The target is the toxin HicA: MGLKDLPVAVGDRHVAAFQRAGWEVARRSGSHVVLRRAGVQANLSVPCNGQEVKRPLLAKLIERAGLTPEEYCDYFRRR

The starting antibody Fv, numbered sequentially along each chain, is: VH: QVQLQESGPGLVKPSQTLSLTCSFSGFSLTDEDYLAGWIRQPSGKGLEWLAYIRDDGKTYYNPSLKSRLTISKDTSKNQVSLKITSVTAADTAVYFCARTDDDLRMYWGQGTLVTVSS VL: DIQMTQSTSSLSASVGDRVTITCRASQRIFKHLAWYQQKPGKAVKLLIYYADKLESGVPSRFSGSGSGTDYTLTISSLQQEDFATYFCQQGGIAPITFGQGTKLEIK

Predicted complex (target, then binder):
């Protein structure tokens, strides 16, 4: 799965996908939502400024979350 | 600039409680997004993680030792402490405190030797 | 728990050698892996974090690589001060776990 296959959406849609993957909102910091997961030291910082999250940044967030692109897309598609 | 300093008793008798304290400088335990905790190394052996405490106070313990361990923090003194109850010779080790940031970089103290004499 | 395995416990090498130390995780760890150097009487030193990022102040002869379950620390030209014990650590999932260590000795 290549970079162009990642979903394009505003940050709040990506936050919801990460929440389905077990991440919790820890706080909002400026225009970013900070997510954390129990037992995982790494945090995620998702821009939620009304603009779509660029695919290179999303790819970095997915890797930091410990997900494959396919796993992430499954979470993203779940309603 | 971030510094960690262990303080411990050096010598502890069997069946007693081992108490360790780690003092931090260059950052504050009121900061966010850290793990602070303890690792030990018996002479000539591997590293054994003991416990850590998260910035929000959540604690995690090595399951094989959990019943004997208590980790706590004192944010006003900028210190993290560990107690190990009912010590035996198997608890003789160098004890390190450590802090991990949110980039998973772990920084260690110099270690303090604790000997449990039988 | 994620078990970290360093299959080589001891390695003999000479100054100037290229040295490779490997670490295997029992499951995928997505590059959430660090390498440390330990010398007797000295603080444990971070070398590499996120599998391949060099910590500030660490000589460029040190490098890390890997993905999935298999990770490698490389010293491109061994120096006298590099004789030490090296261990990996996964930090992405609690509990934090360490490899058993690889002692690098003078040949």
């Amino acid at each position: 799965m290549g970079l162009k296959d990642l979903p394009v959406a505003v940050g709040d849609r990506h936050v919801a996908a990460f929440q389905r993957a077990g991440w919790e909102v820890a706080r909002r910091s400026g225009s970013h939502v900070v997510l954390r997961r129990a037992g995982v030291q790494a945090n995620l910082s998702v821009p939620c400024n009304g603009q779509e999250v660029k695919r290179p940044l999303l790819a970095k967030l997915i890797e930091r979350a410990g997900l494959t692109p396919e796993e992430y897309c499954d979470y993203f598609r779940r309603r | 600039q971030v510094q960690l300093q262990e303080s411990g008793p050096g010598l502890v008798k069997p069946s007693q409680t081992l108490s360790l304290t780690c003092s931090f400088s260059g950052f504050s335990l009121t900061d966010e997004d850290y793990l602070a905790g303890w690792i030990r190394q018996p002479s000539g052996k591997g590293l054994e993680w003991l416990a850590y405490i998260r910035d929000d106070g959540k604690t995690y313990y090595n399951p094989s030792l959990k019943s004997r361990l208590t980790i706590s923090k004192d944010t006003s003194k900028n210190q993290v402490s560990l107690k190990i109850t009912s010590v035996t010779a198997a608890d003789t080790a160098v004890y390190f405190c450590a802090r991990t940031d949110d980039d998973l970089r772990m920084y260690w103290g110099q270690g303090t030797l604790v000997t449990v004499s039988s | 728990d994620i078990q970290m395995t360093q299959s080589t416990s001891s390695l003999s090498a000479s100054v100037g050698d290229r040295v490779t130390i490997t670490c295997r995780a029992s499951q995928r760890i997505f590059k959430h892996l660090a390498w440390y150097q330990q010398k007797p009487g000295k603080a444990v030193k971070l070398l590499i974090y996120y599998a391949d990022k060099l910590e500030s102040g660490v000589p460029s002869r040190f490098s890390g690589s890997g993905s999935g379950t298999d990770y490698t620390l490389t010293i491109s030209s061994l120096q006298q001060e590099d004789f030490a014990t090296y261990f990996c650590q996964q930090g992405g999932i609690a509990p934090i776990t360490f490899g058993q260590g690889t002692k690098l000795e003078i040949k």

All structures and binding effects described here are computed, and none is measured.

Problem: What does heavy-chain L35Y+R54E do to the starting design?

Solution: The pair is predicted to be very harmful, so the start remains the incumbent, the best design so far. Leu35 in CDR-H1 rests against target Gln41, while Arg54 in CDR-H2 lies against target Arg36 despite their shared positive charge. Glutamate might seem a better partner for arginine, but the variant has no reliably modelled complex, and this comparison cannot separate the two swaps.

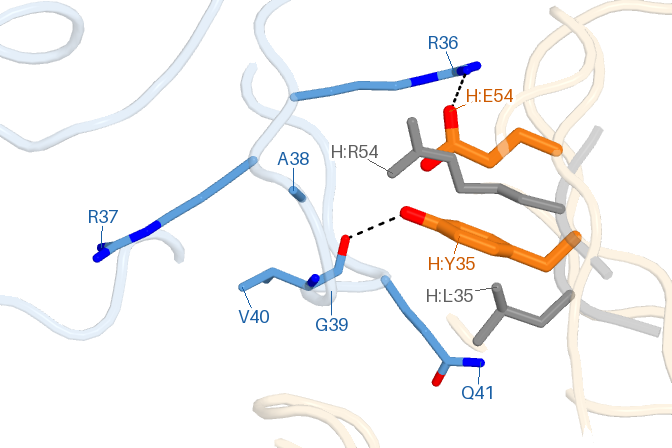
Heavy-chain L35Y+R54E beside target Arg36 through Gln41, with old side chains gray, new ones orange and target residues blue. Dashes in these pictures mark polar contacts in a single prediction; only those that persist from model to model count as bonds in the text.

Problem: How does heavy-chain R54L + light-chain F30H fare?

Solution: This variant is also predicted to be very harmful, and its placement on the target is uncertain. It replaces both the arginine beside target Arg36 and the CDR-L1 phenylalanine covering the target's Gly66, Leu67 and Thr68 loop. Leucine cannot stack as arginine can, and histidine is smaller and more polar than phenylalanine, so either swap could be responsible.

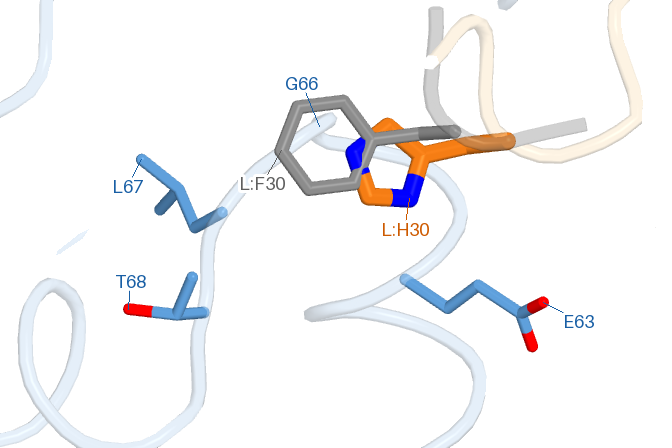
Light-chain F30H with target Glu63, Gly66, Leu67 and Thr68.

Problem: What follows from heavy-chain Y34F + light-chain R28Y?

Solution: A strongly harmful effect is predicted, with no dependable binding geometry. Tyr34 in CDR-H1 has no consistent target contact, whereas Arg28 in CDR-L1 forms a salt bridge with target Glu71. Losing that charge may matter, but so may losing the Tyr34 hydroxyl, which could support the antibody's own structure.

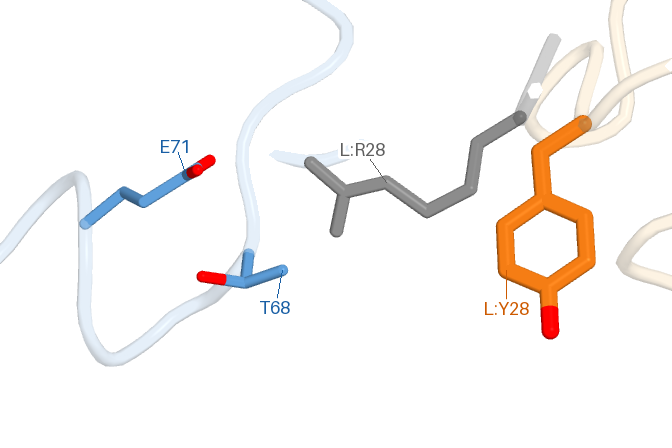
Light-chain R28Y near target Thr68 and Glu71.

Problem: What happens when heavy-chain D33E lengthens an acidic side chain in CDR-H1?

Solution: The swap is predicted to be harmful. Asp33 makes a salt bridge with target Arg27 and a hydrogen bond with target Asn43. Glutamate keeps the charge but may position it poorly, although there is no trustworthy model of the new contacts to confirm this.

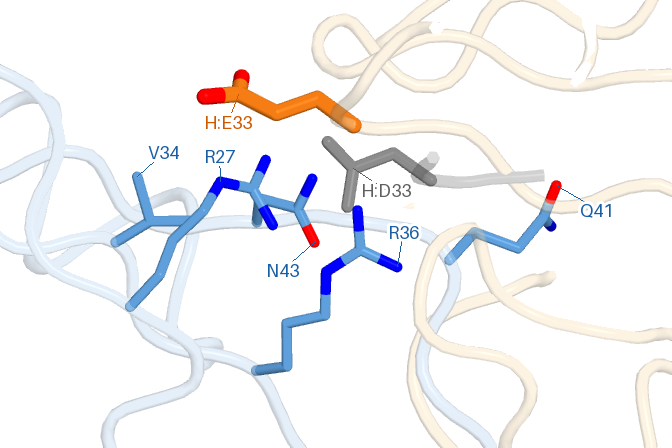
Heavy-chain D33E among target Arg27, Val34, Arg36 and Asn43.

Problem: How does light-chain G91R, in CDR-L3, compare with the incumbent?

Solution: It is predicted to be very harmful. Gly91 only grazes target Gln41, and the arginine variant finds no convincing bound arrangement. There may be too little room for a long, charged side chain, or the loop may need glycine's backbone freedom.

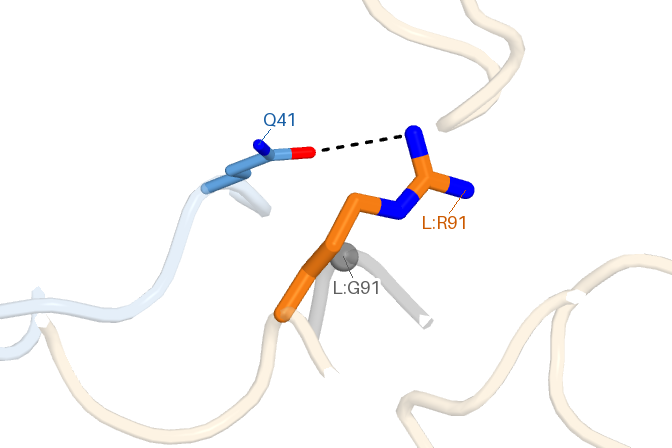
Light-chain G91R next to target Gln41.

Problem: What is the effect of heavy-chain D102E, in CDR-H3?

Solution: Though chemically conservative, the swap is predicted to be very harmful. Asp102 uses its backbone to hydrogen-bond with Arg64 on a target helix, and the variant cannot be placed with confidence. Glutamate has the same backbone, so that contact alone does not explain the result.

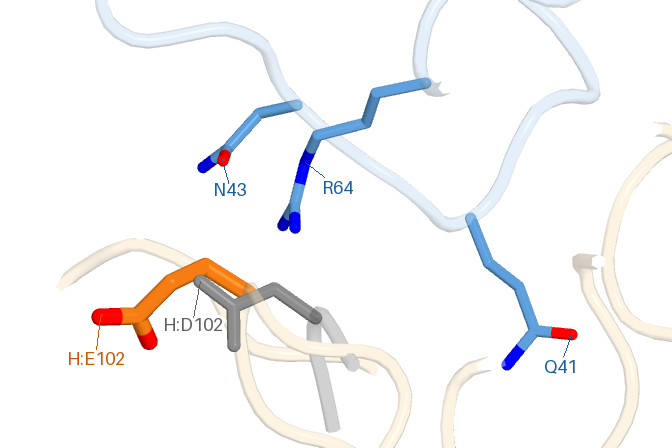
Heavy-chain D102E with target Gln41, Asn43 and Arg64.

Problem: And the neighbouring swap, heavy-chain D101T?

Solution: This one is predicted to be harmless but no gain, so the start remains the incumbent. Both aspartate and threonine merely brush target Gln41. Elsewhere, heavy-chain Arg54 gains a salt bridge to target Glu24, and heavy-chain Arg105 a backbone hydrogen bond to target Gln41. The losses include salt bridges from heavy-chain Asp103 to target Arg64 and from light-chain Arg28 to target Glu71, so the changes may roughly cancel.

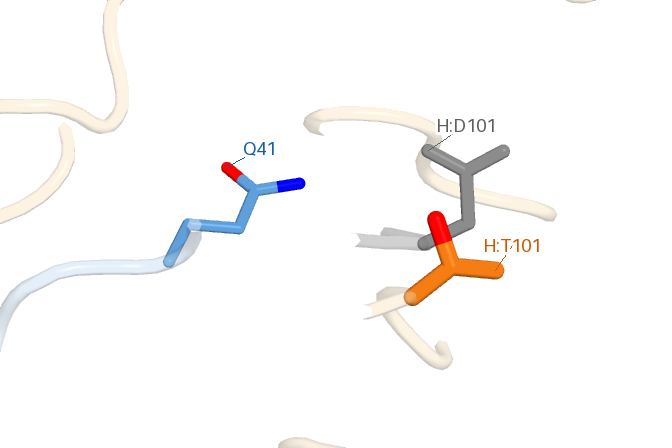
Heavy-chain D101T beside target Gln41.

Problem: What comes of heavy-chain L35Y + light-chain I93V?

Solution: The combination is predicted to be helpful, and both swaps enter the incumbent. Where Leu35 only leans on target Gln41, Tyr35 covers target Val40 and Gln41 and hydrogen-bonds to the target backbone at Gly39 and Val40. Heavy-chain Asp102 also gains a backbone pairing with target Asn43. Position 93 in CDR-L3 scarcely reaches target Gly39 with either residue.

A ring tipped with a hydroxyl plausibly suits this target loop, though neither swap is tested alone. Tyr35's presence here also casts suspicion on R54E in the first variant.

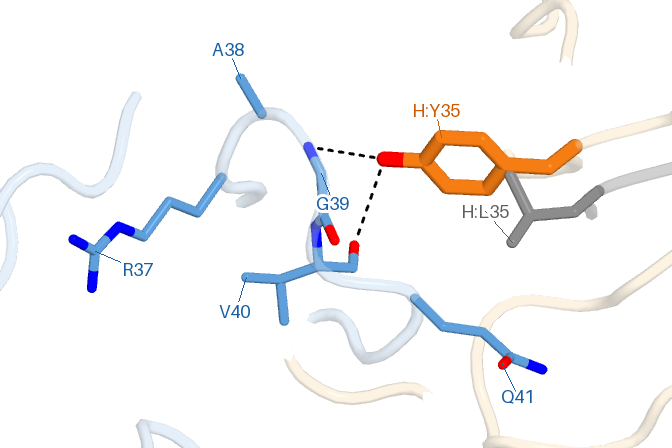
Heavy-chain L35Y along target Arg37 through Gln41.

Problem: What does light-chain A94F do in CDR-L3?

Solution: It is predicted to be helpful and is carried forward. Phe94 keeps alanine's backbone hydrogen bond to the backbone of target Gly39 and adds packing against target Gly39 and Gln41. That extra coverage is a likely reason, but the heavy chain adjusts too. Its Asp102 gains a hydrogen bond to target Asn43 and a salt bridge to target Arg64, its Tyr35 trades contact with target Val40 for a bond to the Gln41 backbone, and its Tyr60 stops packing against target Gly39.

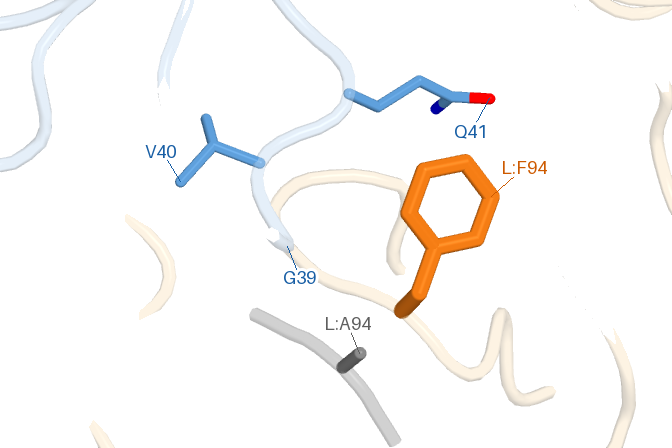
Light-chain A94F with target Gly39, Val40 and Gln41.

Problem: How does the incumbent respond to heavy-chain T100Q + light-chain F30L?

Solution: The pair is predicted to be very harmful and is dropped. Gln100 in CDR-H3 hydrogen-bonds to target Gln41, which threonine hardly reaches, and Leu30 touches target Gly66 and Leu67 as phenylalanine does. However, heavy-chain Asp102 loses its hydrogen bond to target Asn43 and its salt bridge to target Arg64, and light-chain Tyr50 loses its hydrogen bond to target Glu63. These losses may outweigh the gains, which include other salt bridges to target Arg64 and Glu71, but neither swap can be singled out.

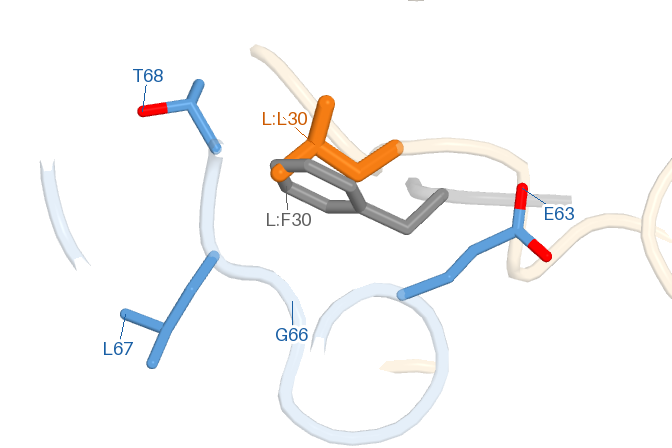
Light-chain F30L beside target Glu63, Gly66, Leu67 and Thr68.

Problem: What if light-chain F94I replaces the ring with a branched side chain?

Solution: The swap is predicted to be harmless, with no advantage, so Phe94 stays. Ile94 preserves the backbone bond to target Gly39 and the packing against target Gly39 and Gln41, while a few contacts shift elsewhere. The position appears to favor nonpolar bulk beyond alanine, aromatic or not.

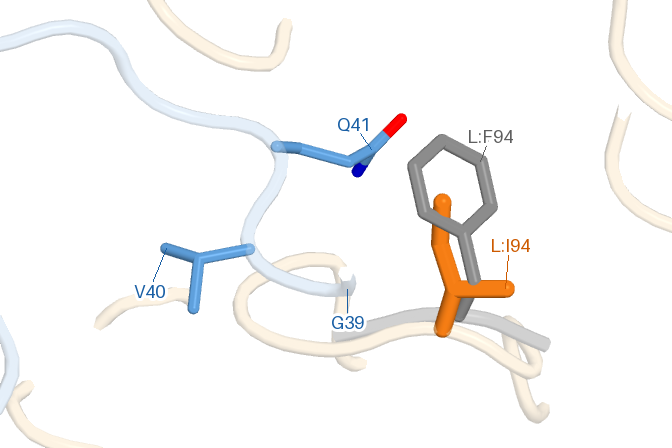
Light-chain F94I against target Gly39, Val40 and Gln41.

Problem: Where does light-chain G92L, also in CDR-L3, leave the design?

Solution: Predicted to be very helpful, it joins the incumbent. Glycine and leucine make the same backbone-to-backbone hydrogen bond with target Gln41, so the residue's own contacts do not explain the gain. The additions lie elsewhere on the light chain: Phe30 reaches target Thr68, His32 bonds to the backbone of target Glu63, and Phe94 meets target Val40. Leucine may restrict a flexible loop and settle its neighbours against the target.

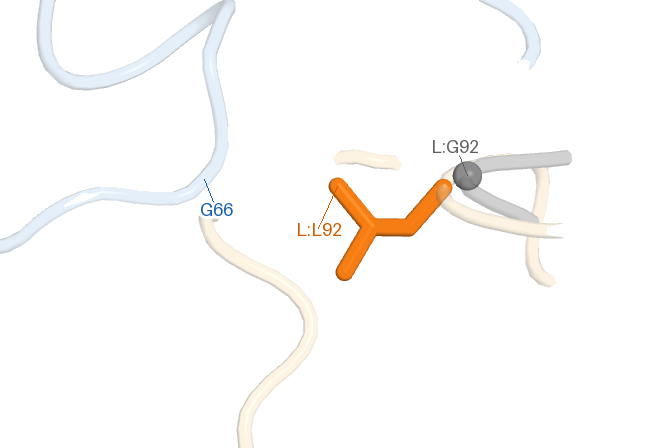
Light-chain G92L near target Gly66.

Problem: What does a negative charge do at that position, in light-chain L92D?

Solution: The swap is predicted to be harmful, and Leu92 is retained. The backbone bond to target Gln41 survives, but light-chain Phe30 loses target Thr68, and light-chain His32 and Tyr50 each lose a contact with target Glu63. Aspartate also limits backbone motion, so leucine's nonpolar character probably matters as well.

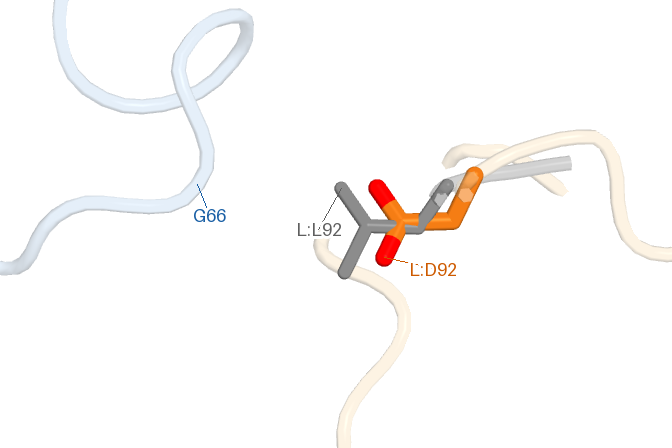
Light-chain L92D near target Gly66.

Problem: How does heavy-chain D33W play out?

Solution: It is predicted to be harmless, leaving the incumbent unchanged. Asp33 now forms salt bridges with target Arg27 and Arg36 and a hydrogen bond with target Asn43. Tryptophan instead lies against target Arg27, Val34 and Arg36, while light-chain His32 loses its bond to the target Glu63 backbone. A broad aromatic face suits arginine side chains and may compensate for the lost charge. Size alone therefore seems not to explain the earlier glutamate result.

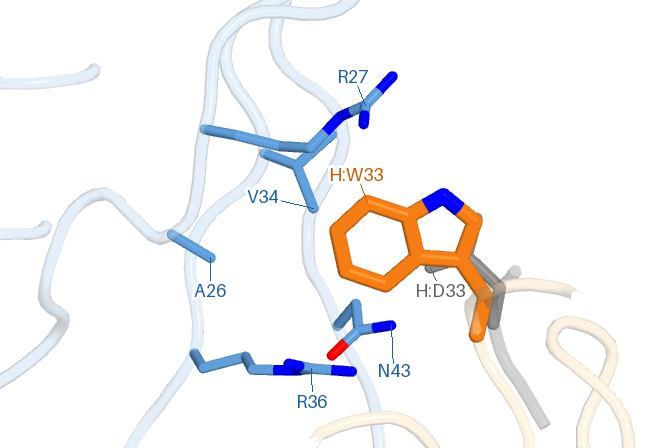
Heavy-chain D33W among target Arg27, Val34, Arg36 and Asn43.

Problem: What results from light-chain L92F?

Solution: The variant is predicted to be harmless but no better, and Leu92 stays. Phe92 keeps the backbone bond to target Gln41 and adds packing against target Val40 and Gly66, with light-chain Val93 also reaching Val40. In exchange, the three neighbouring contacts that arrive with leucine disappear. This even trade fits a preference for a large nonpolar residue here.

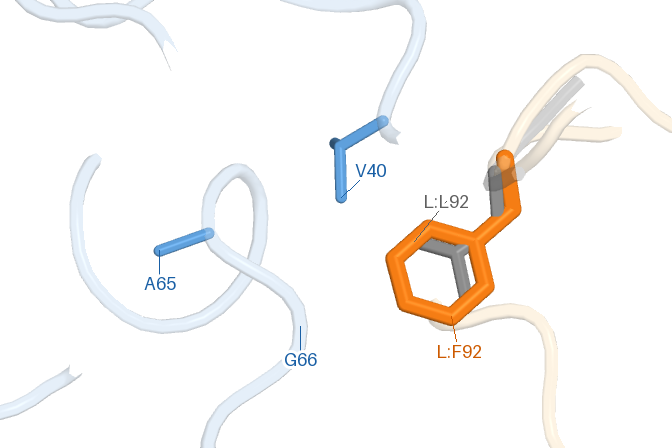
Light-chain L92F with target Val40, Ala65 and Gly66.

The best design overall carries heavy-chain L35Y and light-chain G92L+I93V+A94F. Together they are predicted to be very helpful relative to the start, and the interface is modelled with confidence.

Its sequence is: VH: QVQLQESGPGLVKPSQTLSLTCSFSGFSLTDEDYYAGWIRQPSGKGLEWLAYIRDDGKTYYNPSLKSRLTISKDTSKNQVSLKITSVTAADTAVYFCARTDDDLRMYWGQGTLVTVSS VL: DIQMTQSTSSLSASVGDRVTITCRASQRIFKHLAWYQQKPGKAVKLLIYYADKLESGVPSRFSGSGSGTDYTLTISSLQQEDFATYFCQQGLVFPITFGQGTKLEIK

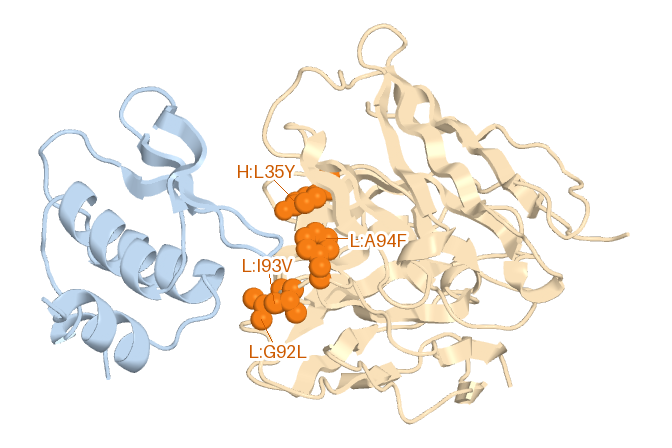
The whole final complex, with the target pale blue, the binder pale orange and side chains that differ from the start as orange spheres.

The predictions favor a binder that holds the target's Gly39 to Asn43 loop through backbone hydrogen bonds surrounded by packing. On the light chain, that means leucine or phenylalanine at 92 and phenylalanine or isoleucine at 94. On the heavy chain, Tyr35 and Leu104 both lie against target Gln41.

On the target's strands, Arg27 and Arg36 are met by acidic heavy-chain Glu32, Asp33 and Asp55, with tryptophan an equal alternative at 33. Heavy-chain Asp102 links target Asn43 and Arg64, while the rings of light-chain Phe30, His32 and Tyr50 cover the target from Glu63 to Thr68.

The predictions argue against lengthening heavy-chain Asp33 or Asp102 to glutamate, and against light-chain arginine at 91 or glycine or aspartate at 92. Replacing heavy-chain Tyr34, Arg54 or Thr100, or light-chain Arg28 or Phe30, also calls for caution, although that evidence comes only from paired swaps.